# Mutating an antibody Fv against N-(5'-phosphoribosyl)anthranilate isomerase

The target, N-(5'-phosphoribosyl)anthranilate isomerase from Rhodobacterales (possibly one domain of it): MAILPAHITPDRWLAQIFASQEAMGGDVVKRKIRDVERLVGRDAFVSAAARRGFQVVENDRHFVIFCNGQPIRRVR

The starting Fv: VH: QVQLVQSGAEVKKPGASVKVSCKASGYTFTDSYMHWVRQAPGQGLEWMGRINPDFGSTKYAPRLQDRVTMTRDTSTSTVYMELSSLRSEDTAVYYCARSEPNGIAYWGQGTTVTVSS VL: DVVMTQSPLSLPVTLGQPASISCKSSQSLLYEGDINALNWFQQRPGQSPRRLIYWASDRDSGVPDRFSGSGSGTDFTLKISRVEAEDVGVYYCMQMYNGLQTFGQGTRLEIK

This is the structural model for those sequences.
């Protein structure tokens, strides 16, 4: 998702992550940290994930969102 | 501009397999699910499944999961759908379709597959 | 399995008059934030489907404002305020709840 359509609010942008078919299907979603912080802000993004019971980790330049509420275990 | 260009029409005999390709351009290939939807002559749309091109993971319609396989090649931005053990009722136009987070948005031109003896 | 039921299956309409198509889901499609997991598509004769509406009520880019979607939960409606000749085709609703997709049977819109 390189460019947002004109007139997209931060809340509608968050819905494109958290009300997506990926999120509804319980998939793992990856978003660039820079895009999240620029378009909606880190705090709003983290709150939206927390409200849904989704865990989020940072890896390199991305947030990785686990849209299923299952525990995450570090294997290595 | 988003484009999905599918491979050409196929004629197959019952019991054979068919593999249809869908080449994507105009967006980051790994950012969106790719779906396959078919339409038998005079009939409605039937969702077959989708692939996550980033991880290669798939989800198939339960009715077809024993016969359908979806794969992708990230180096060519291409998704493939293979349907095995073809029957005459598999005669249809097969569409690839790119989703946006809010649902299926962009459709390929369709590939006609005819299964006849 | 979520079953999507459209009515009517055939809809003859006089040019310039409104049209209304119903779509009912066997289970609620209401997701968080008042988002309903429902799309509407138009398929003109001989063409690939085209998305009209997402999240039950949001019009897709380039779709004329005479098309509107409404409804929540299990009952959804697509309305065309003034039918034009180019609107001839088949209209499908589709649910995307839980990552599986199911289309309604389609509603054929014709000019009478």
């Amino acid at each position: 998702m390189a460019i947002l359509p004109a007139h997209i609010t931060p809340d509608r942008w968050l819905a494109q992550i958290f009300a997506s078919q990926e999120a509804m299907g319980g998939d793992v979603v990856k978003r660039k940290i820079r895009d999240v912080e620029r378009l909606v802000g880190r705090d709003a993004f983290v709150s939206a994930a927390a409200r849904r019971g989704f865990q989020v980790v940072e890896n390199d330049r991305h947030f990785v969102i686990f849209c299923n509420g299952q525990p995450i275990r570090r294997v290595r | 501009q988003v484009q999905l260009v599918q491979s050409g029409a196929e004629v197959k005999k019952p019991g054979a397999s068919v593999k249809v390709s869908c080449k994507a351009s105009g967006y980051t290939f790994t950012d969106s699910y790719m779906h396959w939807v078919r339409q038998a002559p005079g009939q409605g749309l039937e969702w077959m499944g989708r692939i996550n091109p980033d991880f290669g993971s798939t989800k198939y319609a339960p009715r077809l999961q024993d016969r359908v396989t979806m794969t992708r090649d990230t180096s060519t931005s291409t998704v493939y759908m293979e349907l095995s053990s073809l029957r005459s009722e598999d005669t249809a136009v097969y569409y690839c379709a790119r989703s946006e987070p809010n649902g299926i948005a962009y459709w390929g031109q369709g590939t006609t597959v005819t299964v006849s003896s | 399995d979520v079953v999507m039921t459209q009515s009517p299956l055939s809809l003859p309409v006089t040019l310039g008059q409104p049209a209304s198509i119903s779509c009912k889901s066997s289970q609620s499609l209401l997701y968080e934030g008042d988002i309903n997991a429902l799309n509407w598509f138009q398929q003109r004769p001989g063409q690939s489907p085209r998305r009209l509406i997402y999240w039950a009520s949001d019009r897709d880019s380039g779709v004329p404002d005479r098309f509107s979607g409404s409804g929540s939960g299990t009952d959804f409606t697509l309305k065309i305020s003034r039918v034009e000749a180019e609107d001839v085709g088949v209209y499908y609703c589709m649910q995307m709840y839980n990552g599986l997709q199911t289309f309604g049977q389609g509603t054929r819109l014709e000019i009478k």

The site was largely helical. It offered nonpolar side chains at Ala15, Ala19 and Met24, amides at Gln16 and Gln21, and charges at Arg12, Glu22, Arg52 and the loop residue Asp27. Target residues carry no prefix, while H: and L: mark the antibody's heavy and light chains, each numbered sequentially.

All structures and outcomes were computational predictions, not laboratory measurements. Each variant was made from the best design so far, called the template, and replaced it only if computed binding went up.

## Variant 1: H:F55H

H:F55H left computed binding about the same. Phenylalanine at this CDR-H2 position had only grazed Val28, and histidine grazed Asp27 and Val28. Neither ring seemed to contribute much, and the template kept phenylalanine.

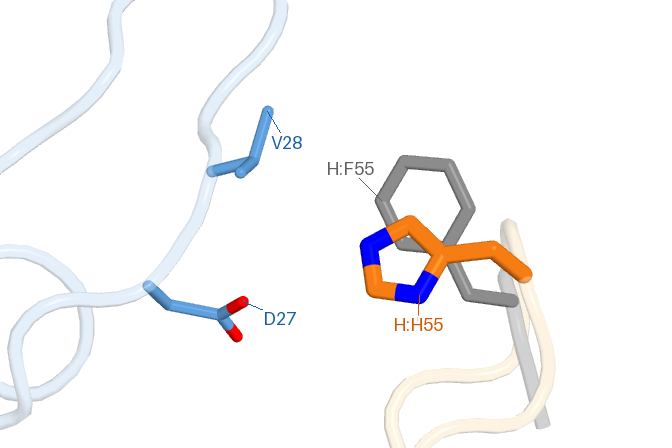
H:F55H beside Asp27 and Val28, with the old side chain gray, the new one orange and target residues blue. These views use one predicted model apiece and draw its polar contacts as dashes; the description keeps to bonds found in a majority of the models.

## Variant 2: H:N52H, H:E100F and L:W55F

Together, H:N52H, H:E100F and L:W55F made the modelled interaction much weaker. In the template, H:Asn52 hydrogen-bonded to Asp27, the H:Glu100 backbone bonded to Gln21, and L:Trp55 lay against Arg12, Ala15 and Gln16. The variant could not be placed reliably, so its contacts offered no explanation.

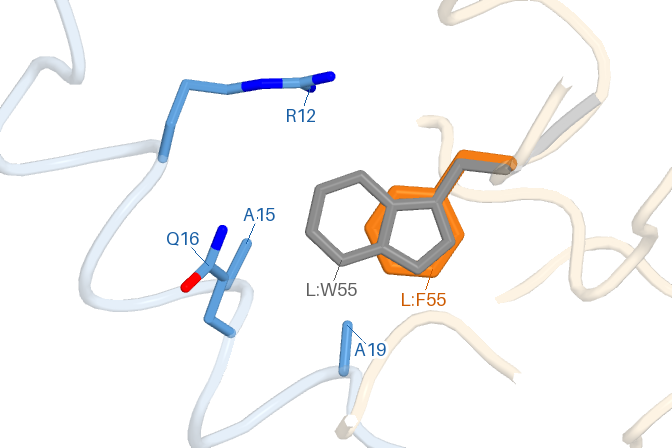
L:W55F superimposed on the earlier pose, with Arg12, Ala15, Gln16 and Ala19.

## Variant 3: L:Y31L

Computed binding went down with L:Y31L. The CDR-L1 tyrosine had rested on Ala19 and Met24. Leucine is also hydrophobic but may cover this patch less well than a flat ring, although its position was too uncertain to confirm this.

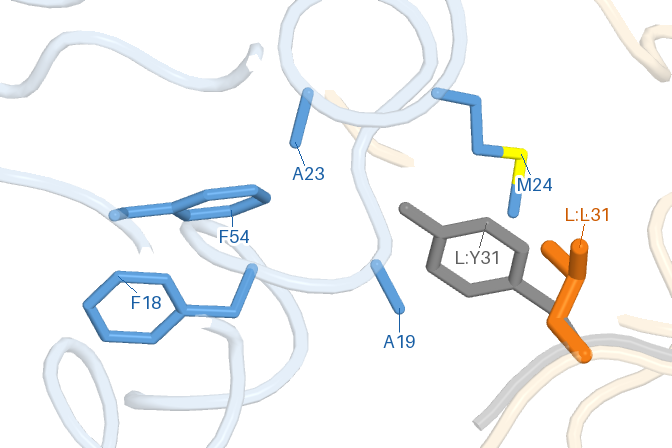
L:Y31L overlaid on the earlier pose, with Phe18, Ala19, Ala23, Met24 and Phe54.

## Variant 4: L:A37W

L:A37W weakened the modelled interaction. The methyl group of this CDR-L1 alanine had fitted against Met24, where a bulky indole probably lacked room. No dependable structure emerged to test that inference.

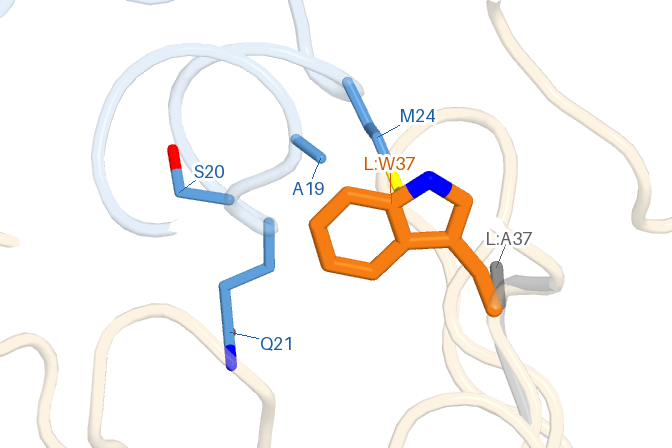
L:A37W placed on the earlier pose, with Ala19, Ser20, Gln21 and Met24.

## Variant 5: H:N52R

With H:N52R, the modelled interaction got stronger, and the mutation entered the template. Asparagine in CDR-H2 had offered Asp27 a neutral hydrogen bond. Arginine packed against Asp27, formed a salt bridge with it and hydrogen-bonded to the Val28 backbone. Its reach and positive charge apparently outweighed the loss of a salt bridge between H:Asp54 and Lys30.

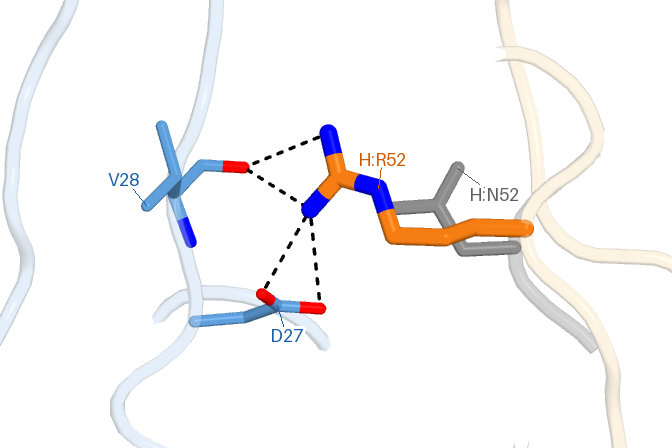
H:N52R with Asp27 and Val28.

## Variant 6: H:S99G, H:N102D and L:G33M

Computed binding went up with H:S99G, H:N102D and L:G33M, and all were carried forward. In CDR-L1, methionine reached Leu14 and Ala15, where glycine had made no lasting contact. In CDR-H3, the hydrogen bond from H:Ser99 to Gln21 disappeared, but the H:Gly103 backbone gained one to the same residue. H:Asp102, like the asparagine, only brushed Gln16. Added nonpolar packing and a better loop fit were both plausible causes, but could not be separated.

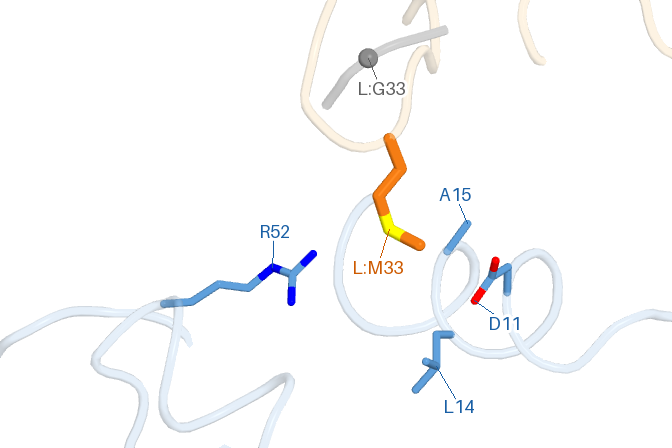
L:G33M with Asp11, Leu14, Ala15 and Arg52, the old binder superimposed on the new pose.

## Variant 7: H:G103A and L:M33F

Pairing H:G103A with L:M33F sent computed binding sharply down. Alanine lost the glycine's backbone bond to Gln21, and phenylalanine lay on Asp11 and Ala15 instead of Leu14 and Ala15. The Fv shifted, gaining some contacts but breaking hydrogen bonds from H:His35 to Gln21 and H:Tyr33 to Asp27. Either added bulk might have caused the displacement.

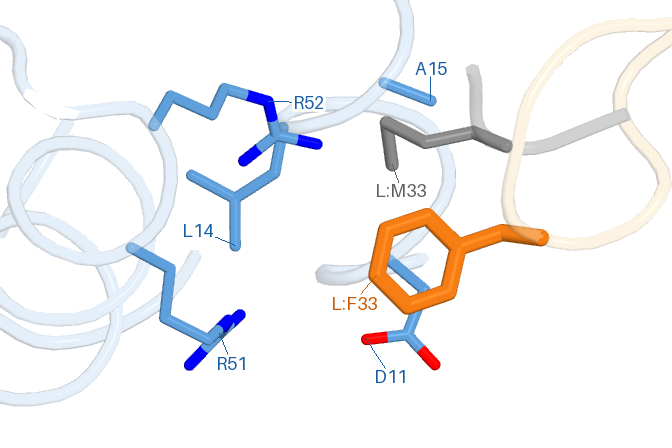
L:M33F with Asp11, Leu14, Ala15, Arg51 and Arg52.

## Variant 8: H:G99D, L:Y31L and L:G99Q

The modelled interaction became far weaker with H:G99D, L:Y31L and L:G99Q, and no trustworthy arrangement was found. H:Gly99 had sat close to Gln21, and L:Gly99 in CDR-L3 close to Met24 and Gly25, so larger residues may have crowded the interface. Removing the L:Tyr31 ring from Ala19 and Met24 had already been unfavorable alone.

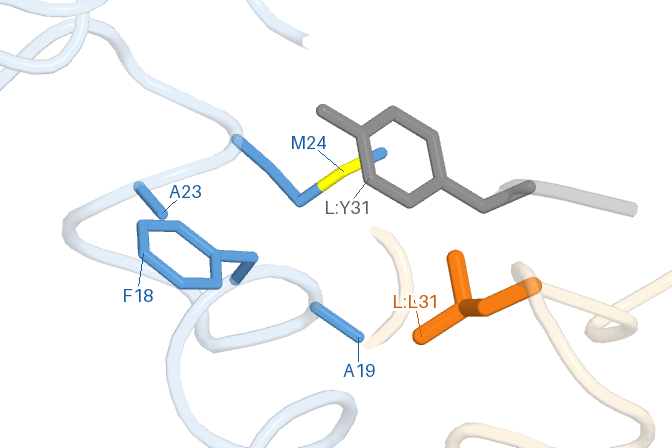
L:Y31L with Phe18, Ala19, Ala23 and Met24.

## Variant 9: H:E100L and L:E32D

H:E100L and L:E32D strengthened the modelled interaction, and both joined the template. H:Leu100 kept the bond to Gln21, which used the backbone and so did not require glutamate. L:Asp32 kept the salt bridge to target Arg52 with a shorter side chain. These unchanged contacts did not explain the gain.

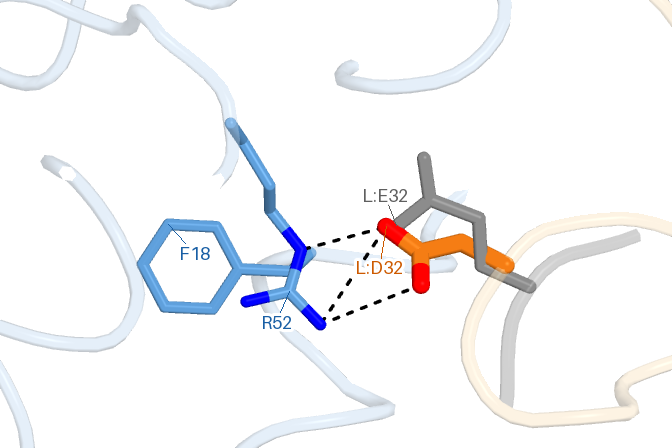
L:E32D with target Phe18 and Arg52.

## Variant 10: H:P101H and L:G99Y

Computed binding fell steeply with H:P101H and L:G99Y. The CDR-H3 proline had nestled against Gln16 and Ser20 and shared a backbone-to-backbone hydrogen bond with Gln21, while L:Gly99 skimmed Gln21, Met24 and Gly25. Lost loop rigidity or crowding by tyrosine could have been responsible, but the variant's placement was unreliable.

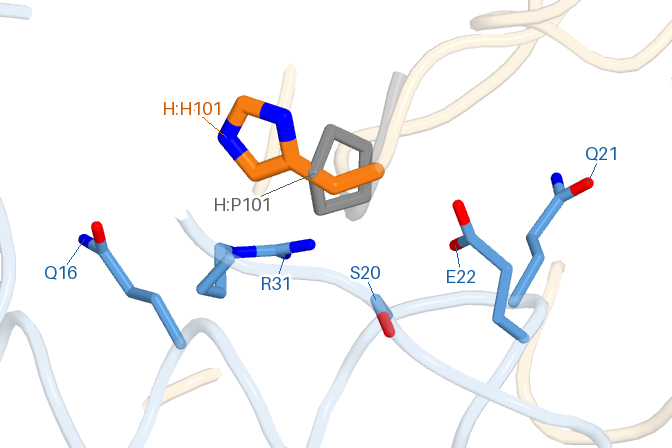
H:P101H with Gln16, Ser20, Gln21, Glu22 and Arg31.

## Variant 11: H:Y33F and H:G103A

H:Y33F with H:G103A greatly weakened the modelled interaction. The CDR-H1 tyrosine had lain on Gln21 and Glu22 and hydrogen-bonded to Asp27. Phenylalanine, which lacks the hydroxyl, retained only the Glu22 packing. Alanine again lost the backbone bond to Gln21, and the template's bond between H:Asp102 and Gln16 also went. Small chemical changes thus seemed enough to disturb this polar network.

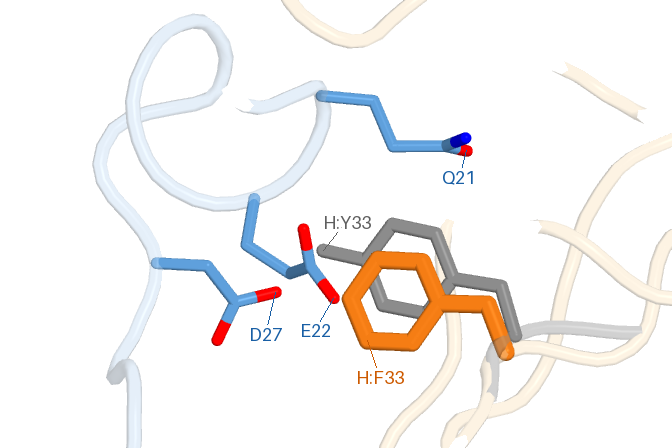
H:Y33F with Gln21, Glu22 and Asp27.

## Variant 12: H:Y33M, H:D102R and L:Y31G

Combining H:Y33M, H:D102R and L:Y31G brought computed binding far down. Methionine held Glu22 but not Gln21 or Asp27, and glycine gave up the ring's packing on Ala19 and Met24. H:Arg102 still bonded to Gln16 but approached Arg12, which probably repelled it. New contacts elsewhere, including L:Tyr97 on Met24, did not compensate.

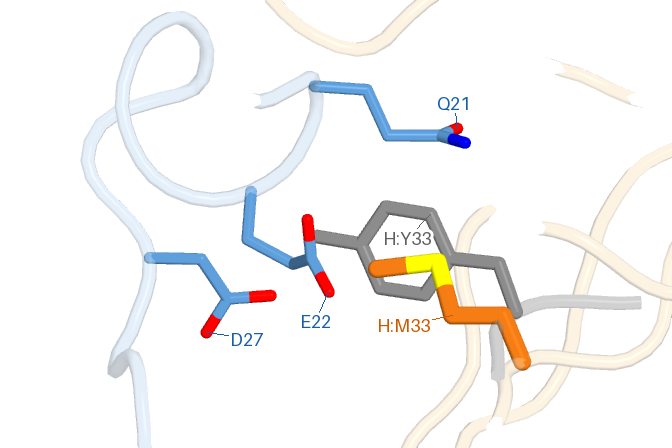
H:Y33M with Gln21, Glu22 and Asp27.

## Variant 13: H:Y33R and L:W55Y

The modelled interaction was much weaker after H:Y33R and L:W55Y. Arginine formed a salt bridge with Glu22 but surrendered the tyrosine's contacts with Gln21 and Asp27. In CDR-L2, the smaller ring stayed on Gln16 but no longer covered Arg12 and Ala15. A new charge pair apparently could not offset the combined losses.

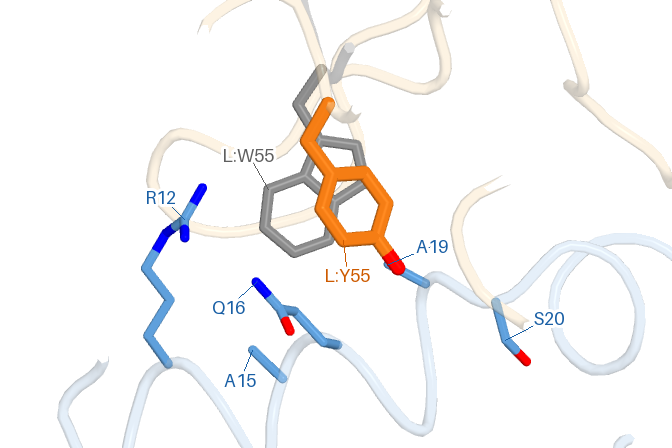
L:W55Y with Arg12, Ala15, Gln16, Ala19 and Ser20.

## Variant 14: H:R50Y

H:R50Y alone caused a large drop in computed binding. In the template, this CDR-H2 arginine formed a salt bridge with Asp27, whereas tyrosine merely brushed Gln21. The result suggested that positive charge here mattered even with H:Arg52 nearby.

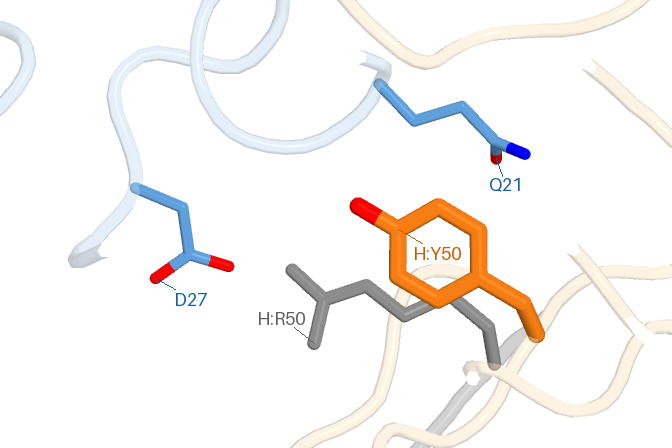
H:R50Y with Gln21 and Asp27.

## Variant 15: H:G99M and H:G103E

H:G99M and H:G103E made the modelled interaction far weaker. Both glycines had adjoined Gln21, but neither replacement engaged the target consistently. The backbone bonds to Gln21 from heavy-chain positions 100, 101 and 103 disappeared, although L:Gln101 gained a bond to it. The added side chains probably prevented CDR-H3 from fitting around this target residue.

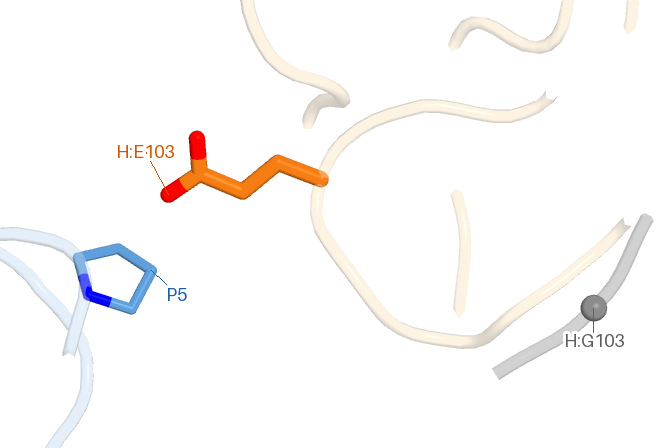
H:G103E with Pro5, the old binder overlaid on the new pose.

## Variant 16: H:R50Y and L:W55Y

Computed binding went far down when H:R50Y accompanied L:W55Y. The salt bridge from H:Arg50 to Asp27 vanished again, and L:Tyr55 covered only Gln16. CDR-L1 picked up contacts with Arg12 and Ala15 without rescuing the variant. Because H:R50Y was so costly alone, the share due to L:W55Y remained unclear.

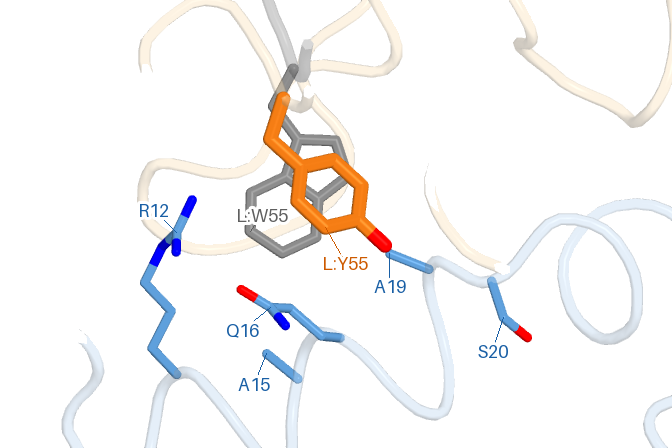
L:W55Y beside Arg12, Ala15, Gln16, Ala19 and Ser20.

## Variant 17: H:R52N

The reversion H:R52N left the modelled interaction much weaker. Asparagine hydrogen-bonded to Asp27 but lacked arginine's packing, salt bridge and bond to Val28. The Fv moved, and H:Arg50 also lost its bridge to Asp27, suggesting that H:Arg52 helped hold neighboring contacts in place.

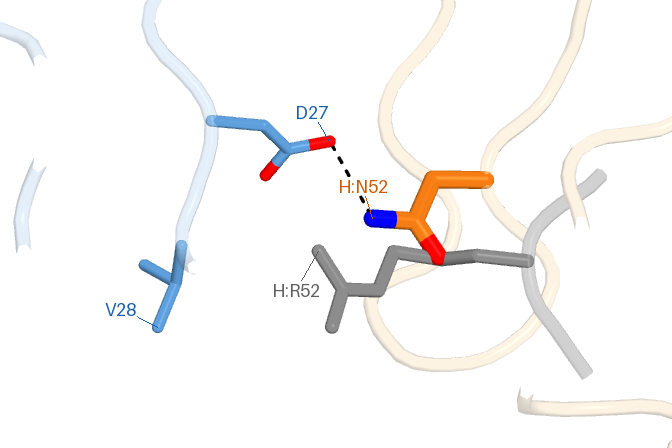
H:R52N with Asp27 and Val28.

## Variant 18: L:I35R

With L:I35R, computed binding dropped sharply. The CDR-L1 isoleucine had covered Ala15 and Ala19, while arginine scarcely reached Ala19. The Fv settled differently, forming new hydrogen bonds but losing the one between H:His35 and Gln21. A long, charged side chain seemed poorly suited to this nonpolar helical face.

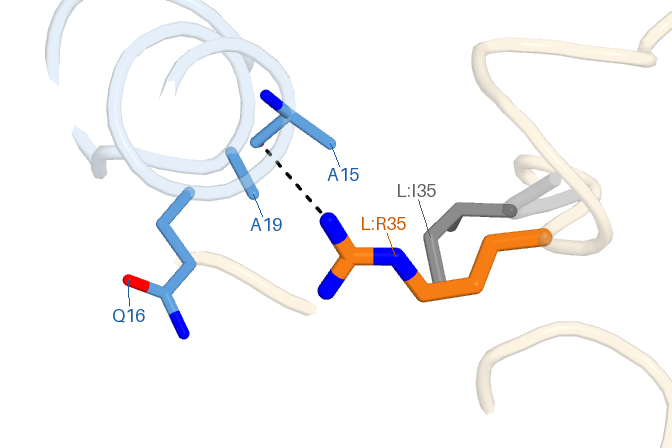
L:I35R with Ala15, Gln16 and Ala19, the old binder placed on the new pose.

## The final design

The best design overall was variant 9, carrying H:N52R, H:S99G, H:E100L, H:N102D, L:E32D and L:G33M. Its modelled interaction was far stronger than that of the starting Fv, and its interface was predicted with confidence.

The final Fv: VH: QVQLVQSGAEVKKPGASVKVSCKASGYTFTDSYMHWVRQAPGQGLEWMGRIRPDFGSTKYAPRLQDRVTMTRDTSTSTVYMELSSLRSEDTAVYYCARGLPDGIAYWGQGTTVTVSS VL: DVVMTQSPLSLPVTLGQPASISCKSSQSLLYDMDINALNWFQQRPGQSPRRLIYWASDRDSGVPDRFSGSGSGTDFTLKISRVEAEDVGVYYCMQMYNGLQTFGQGTRLEIK

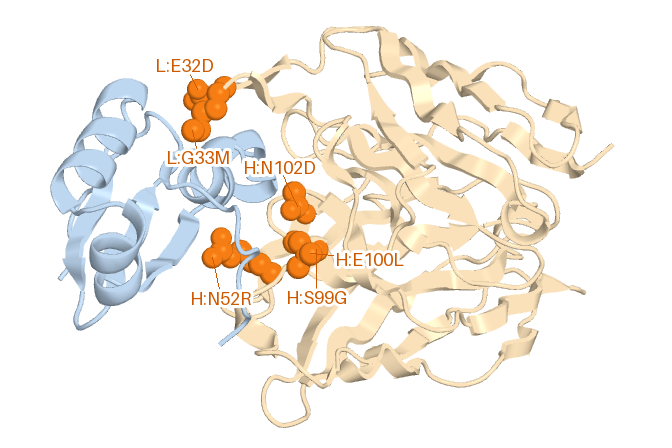
The final complex, with the target pale blue, the binder pale orange and side chains that differ from the start as orange spheres.

## What the target wanted from a binder

The predictions favored long, positive side chains at Asp27, with single mutations supporting both H:Arg50 and H:Arg52. H:Tyr33 added a ring against Gln21 and Glu22 and a hydrogen bond to Asp27. Gln21 was held by H:His35 and the CDR-H3 backbone, which appeared to fit best with H:Gly99, H:Pro101 and H:Gly103. Those loop residues and H:Tyr33 were changed only in combinations, so their individual importance was less certain.

Along the helical surface, the favored light chain supplied fitted hydrophobic groups: aromatic L:Tyr31 on Ala19 and Met24, aliphatic L:Ile35 on Ala15 and Ala19, and small L:Ala37 beside Met24. Flexible L:Met33, broad L:Trp55 and L:Met96 extended the packing, while acidic L:Asp32 and L:Asp58 paired with target Arg52 and Arg12, respectively, though none of these was tested alone.

The predictions argued against adding bulk near Gln21 or Met24, replacing the contacting aromatic rings of H:Tyr33, L:Tyr31 or L:Trp55, removing positive charge from beside Asp27, and placing arginine on the alanine patch or, more tentatively, near Arg12.